User: The target is mouse transcriptional adaptor 2-like.

Target sequence: GSSGSSGIDSGLSPSVLMASNSGRRSAPPLNLTGLPGTEKLNEKEKELCQVVRLVPGAYLEYKSALLNECHKQGGLRLAQARALIKIDVNKTRKIYDFLIREGYITKA

Starting minibinder: SEEEEAEVMRIFEGLSEPYREILGNINNMMDEEFEKLGIPPESEEANERKFVVDKRFVREAAARQAAEEAAAQQ

All structures and binding effects here are computed predictions, not laboratory measurements.

What happens if the binder changes N to D at position 28 and K to Q at position 36?

Reply: Both sit in binder helix 2, where N28 grazes target A27 and K91 and K36 has no lasting contact. Binding is predicted to stay about level, so the starting design remains the running best. Binder D28 only brushes target S26, A27 and K91, probably too lightly for its charge to help.

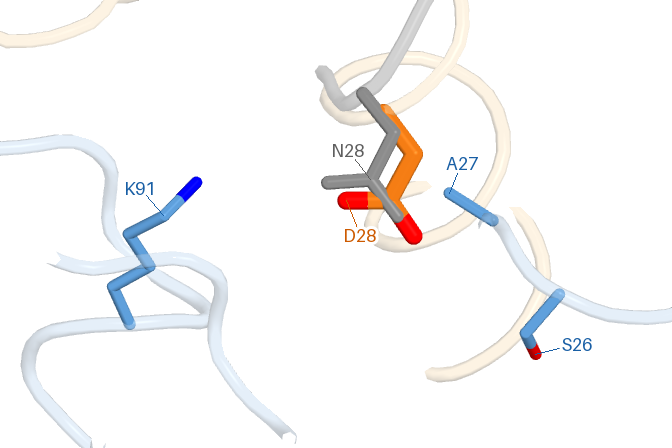
N to D at binder position 28 near target S26, A27 and K91, with the old side chain gray, the new orange and target residues blue. In every panel, a dashed line is a polar contact in that particular model; the text goes by what most predictions agree on, which may be fewer bonds.

User: What about E to D at position 17?

Reply: Binder E17, in helix 2, has no stable target partner. Predicted binding hardly moves, and the change is dropped. The shorter acid finds no partner either, which may explain why.

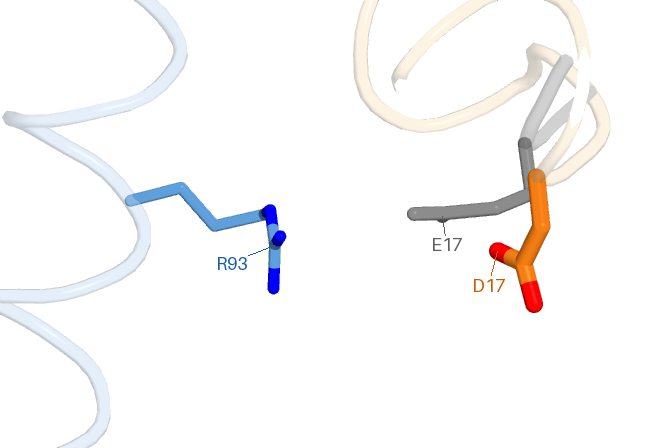
E to D at binder position 17, with target R93.

User: And E to V at position 42?

Reply: Binder E42 lies in a loop, skimming target L54 and Y62. This change is predicted to diminish binding sharply and is discarded. The variant cannot be placed reliably on the target. Such faint contacts don't explain the loss, though branched valine might strain the loop.

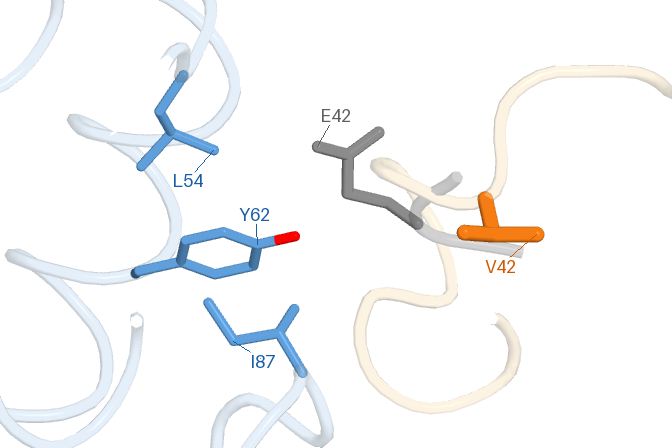
V replacing E at binder position 42, overlaid on the earlier pose near target L54, Y62 and I87.

User: How about M to Y at position 29 with V to E at position 52?

Reply: Neither binder M29 in helix 2 nor V52 in helix 3 holds a steady target contact. Together the changes are predicted to boost binding, making this the running best. The binder shifts, and its Y29 rests against target S22 while its E52 stays free. Binder E5 gains a salt bridge to target K86, and binder M9 and N28 meet target T92 and A27, respectively. Binder N47 loses its hydrogen bond to the target K86 backbone. The new seating may help, but neither change can be credited alone.

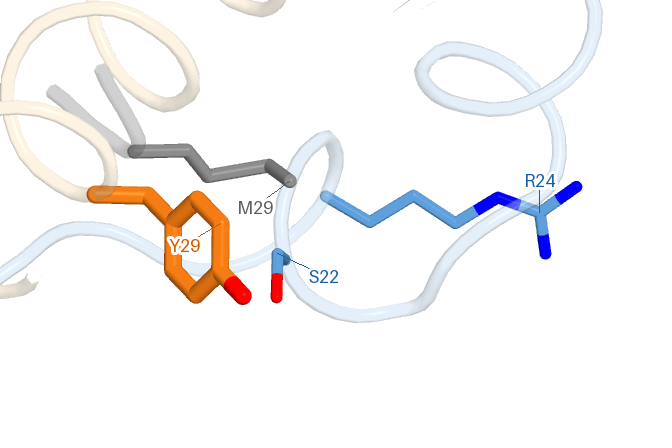
M to Y at binder position 29, with target S22 and R24.

User: What does R to L at position 56 do?

Reply: Binder R56, in helix 3, leans on target P14. Binding is expected to be much the same, so arginine stays. Leucine only grazes target L12 and P14, and binder E60 loses its hydrogen bond to target S15, suggesting these contacts contribute little.

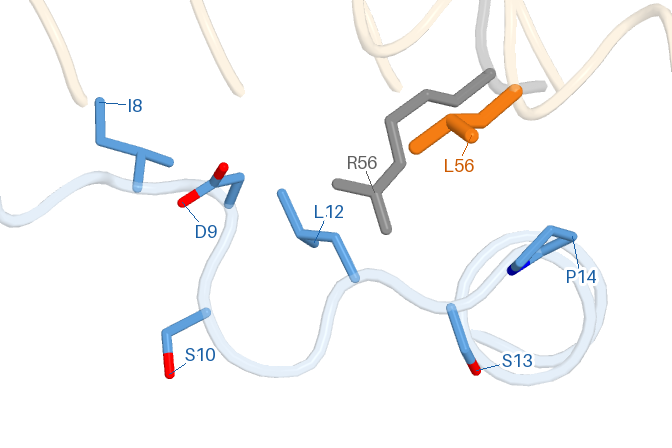
R to L at binder position 56, with target D9, L12 and P14.

User: And D to E at position 31?

Reply: Binder D31, in helix 2, forms a salt bridge with target K91. Lengthening it is predicted to diminish binding greatly, so aspartate is kept. No dependable bound arrangement emerges. Since the charge is preserved, the site probably needs aspartate's shorter reach.

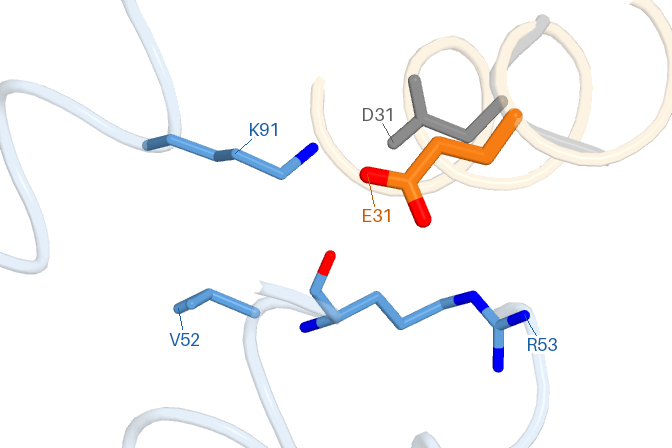
E replacing D at binder position 31, overlaid on the earlier pose near target V52, R53 and K91.

User: What about F to P at position 51 and E to P at position 60?

Reply: In helix 3, binder F51 presses against target R82, while binder E60 touches target P14 and hydrogen-bonds to S15. The pair is predicted to diminish binding severely and is set aside. The binder's placement becomes uncertain. Proline lacks the backbone hydrogen that helices rely on, so either change could distort this helix.

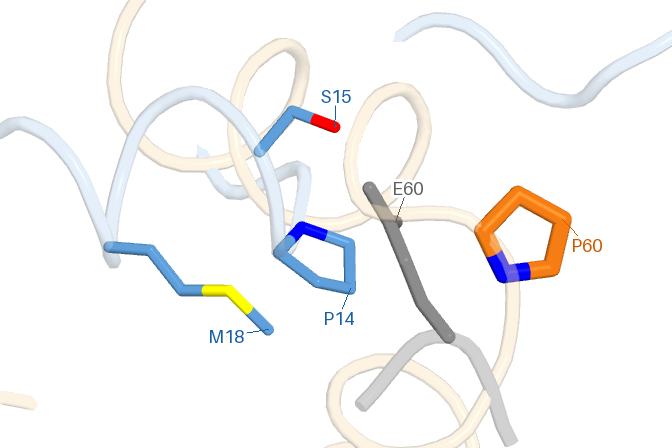
P replacing E at binder position 60, overlaid on the earlier pose near target P14, S15 and M18.

User: What follows from Y to M at position 29 with R to A at position 56?

Reply: Binder Y29 contacts target S22, and binder R56 contacts target P14. Predicted binding holds steady, and the running best stands. Methionine brushes target N21 and R24, and alanine still meets target P14. Binder N25 gains a hydrogen bond to the target R24 backbone, and binder I26 reaches target N21. These may compensate, so tyrosine does not look essential here.

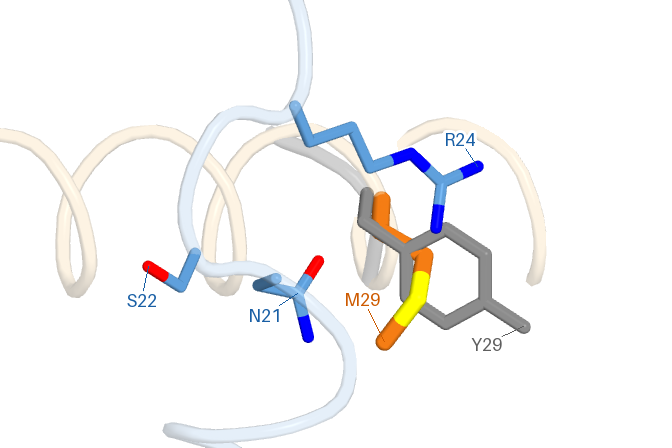
Y to M at binder position 29, with target N21, S22 and R24.

User: And F to Y at position 12?

Reply: Binder F12, in helix 1, nestles against target V89, N90 and R93. The change is predicted to leave binding essentially unaltered and is not adopted. Tyrosine keeps target V89 and R93 but not N90, while binder M9 gains target A79. The shared aromatic ring probably does the same job.

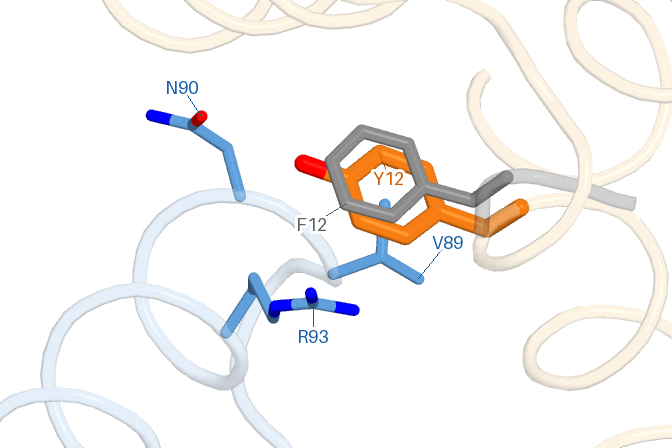
F to Y at binder position 12, with target V89, N90 and R93.

User: How about N to M at position 28 and E to I at position 60?

Reply: Binder N28 lies against target A27 and R53, and binder E60 engages target P14 and S15. This variant is predicted to diminish binding, so neither change is kept. Methionine merely skims target A27 and V51, and isoleucine retains only target P14. Binder E5 and F51 also let go of target K86 and R82, respectively. Losing either polar side chain might be responsible.

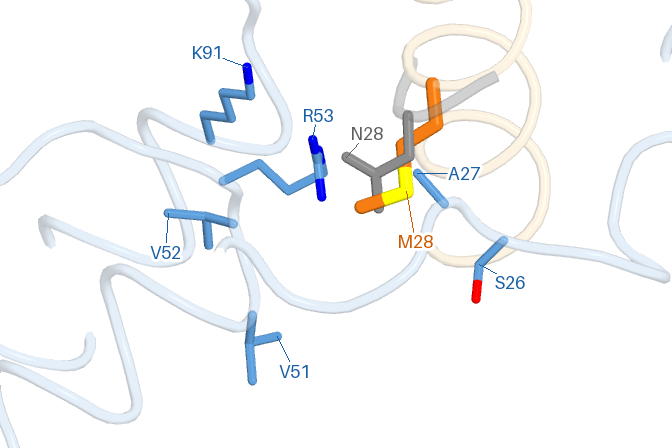
N to M at binder position 28, with target A27, V51 and R53.

User: What about K to R at position 50?

Reply: Binder K50, in helix 3, packs and forms a salt bridge with target D88, close to the positive target K91. Arginine is predicted to diminish binding, and lysine stays. It still touches target D88 but loses the bridge. Binder E5 loses its bridge too, although binder D54 gains one to target R82. Arginine's broader tip probably fits poorly among these charges.

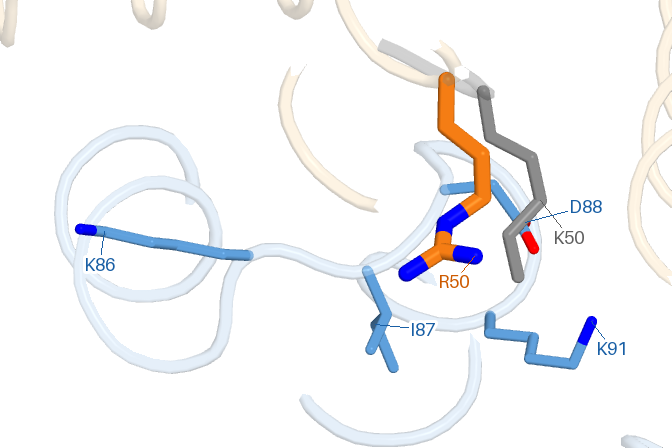
K to R at binder position 50, with target K86, I87, D88 and K91.

User: And D to N at position 31 with R to K at position 64?

Reply: Binder D31 pairs with target K91, while binder R64, in helix 3, hydrogen-bonds to target S15 and touches M18. The combination is predicted to diminish binding steeply and is dropped. No trustworthy complex results. Neutralizing the aspartate is a plausible cause, but its effect isn't isolated.

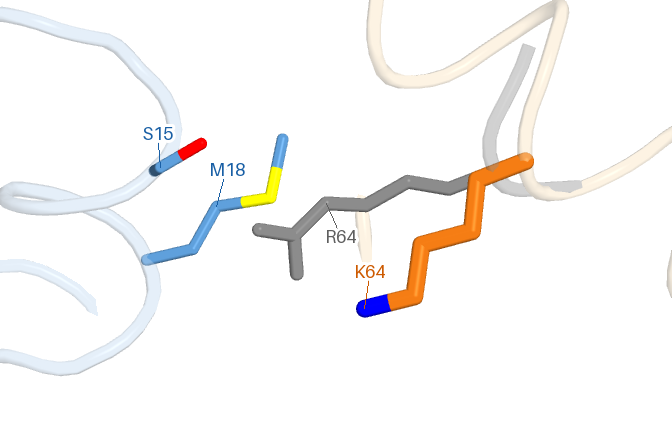
K replacing R at binder position 64, overlaid on the earlier pose near target S15 and M18.

User: What of E to D at position 21 and L to I at position 23?

Reply: In helix 2, binder E21 has no regular partner and binder L23 grazes target V89. Little difference in binding is predicted, leaving the running best in place. Aspartate remains free and isoleucine keeps the same light touch, so both likely matter little to the interface.

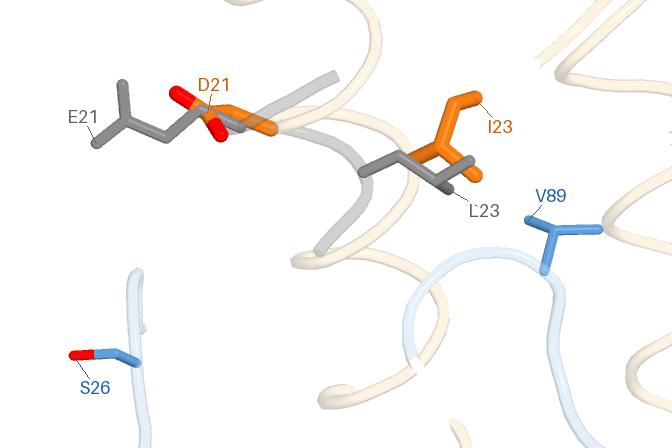
L to I at binder position 23 and E to D at position 21, with target S26 and V89.

User: And E to L at position 32?

Reply: Binder E32, in helix 2, lightly touches target A27, P28 and R53. Leucine is predicted to boost binding greatly, and this variant becomes the running best. It settles against target R53, while binder Y29 adds packing and a backbone hydrogen bond at target S26. Binder M9 trades target T92 for A79. Arginine has a hydrocarbon stem beneath its charged tip, which may explain why a nonpolar neighbor suits it.

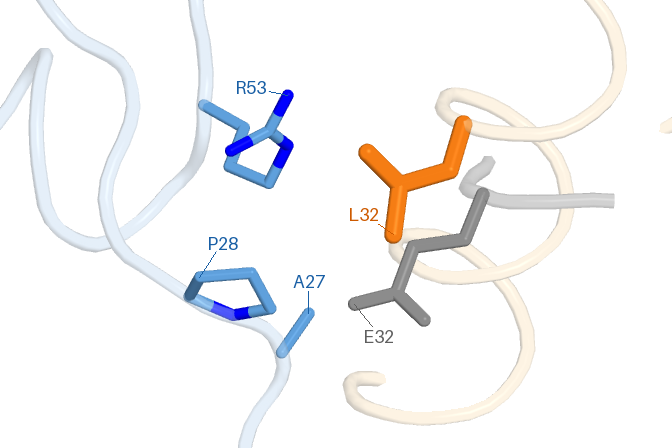
E to L at binder position 32, with target A27, P28 and R53.

User: What does E to D at position 17 do in this background?

Reply: Binder E17 now brushes target R93. Predicted binding is again about the same, so glutamate stays. Aspartate does form a salt bridge with target R93, but the cost of shedding water may offset the attraction.

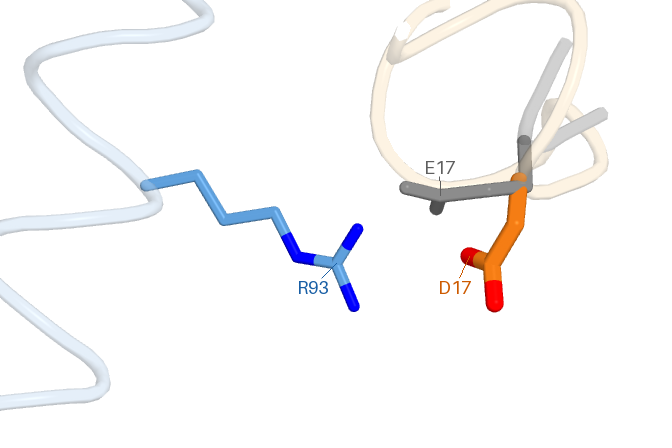
E to D at binder position 17, beside target R93.

User: How about D to Y at position 31 with E to H at position 60?

Reply: Binder D31 bridges to target K91 near the like-charged target D88, and binder E60 now has no persistent contact. These changes are predicted to diminish binding heavily and are not kept. Tyrosine hydrogen-bonds to target D88 and lies against D88 and K91, while histidine meets target P14 and M18. However, the salt bridge is gone, and binder L32 and E35 both lose target R53. Those losses probably outweigh the additions, though neither change is tested alone.

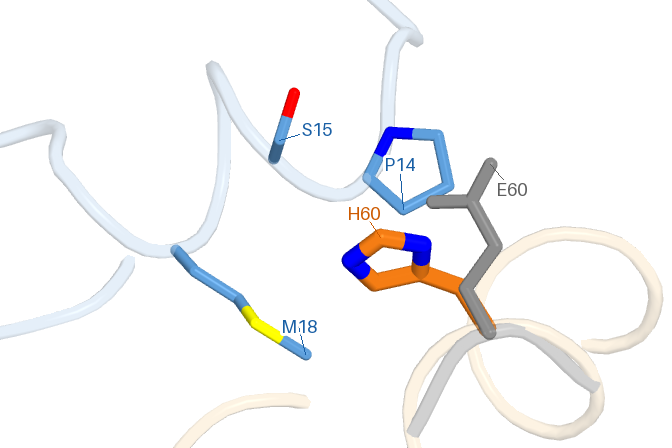
E to H at binder position 60, with the old binder overlaid on the new pose near target P14, S15 and M18.

User: What about F to I at position 12?

Reply: Binder F12 covers target V89, N90 and R93. The swap is predicted to diminish binding, so phenylalanine remains. Isoleucine keeps target V89 and R93, but binder E5, N27 and N28 lose their respective links to target K86, D88 and K91. Tyrosine also gave up target N90 without a predicted penalty, so the missing ring is the likelier cause.

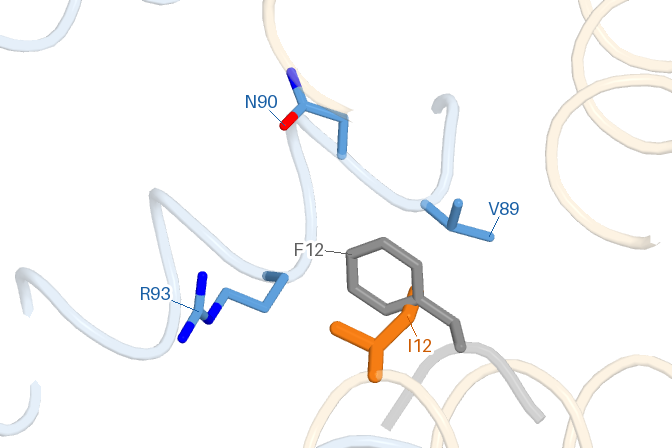
F to I at binder position 12, with target V89, N90 and R93.

User: And F to L at position 12?

Reply: Binder F12 starts against the same three target residues. Leucine is predicted to diminish binding drastically and is rejected. It touches target V89 and R93, but binder N28 loses its hydrogen bond to target K91, and binder L32 and E35 part from target R53. A flat ring here may help seat helix 2 as well.

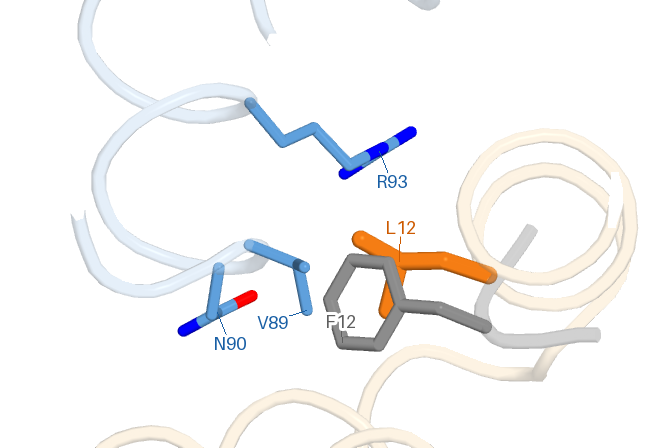
F to L at binder position 12, with target V89, N90 and R93.

User: Which design is best overall, and what does this target want?

Reply: The best carries M to Y at position 29, E to L at position 32 and V to E at position 52, together predicted to boost binding greatly over the start.

Final sequence: SEEEEAEVMRIFEGLSEPYREILGNINNYMDLEFEKLGIPPESEEANERKFEVDKRFVREAAARQAAEEAAAQQ

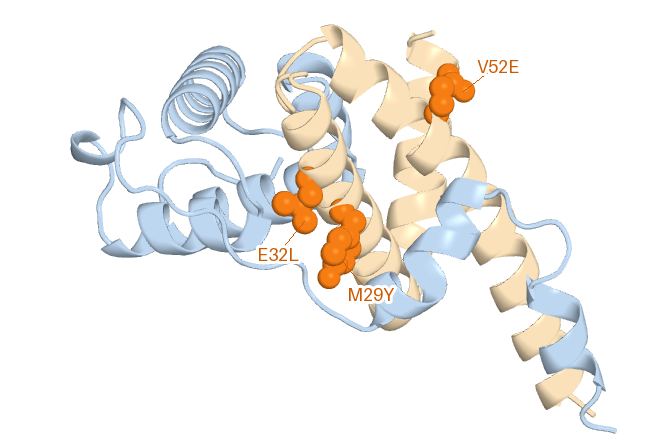
The final complex, with the target pale blue, the binder pale orange and side chains that differ from the start as orange spheres.

The predictions favor a binder that gathers three helices around target D88 to R93. In helix 1, they favor an aromatic ring at position 12, with the nonpolar binder M9 against target L78, A79, R82 and V89. In helix 2, they favor a short acid at position 31 for target K91 and leucine at position 32 for target R53, which also pairs with binder E35. Binder Y29 lies along target S22, S26 and A27, though its own contribution is uncertain. In helix 3, lysine at position 50 suits target D88, while binder F51 meets target R82 and binder D54 hydrogen-bonds to the target V89 backbone.

The predictions argue against isoleucine or leucine at binder position 12, valine at loop position 42, prolines in helix 3, and even charge-preserving swaps at positions 31 and 50, where shape appears to matter alongside charge.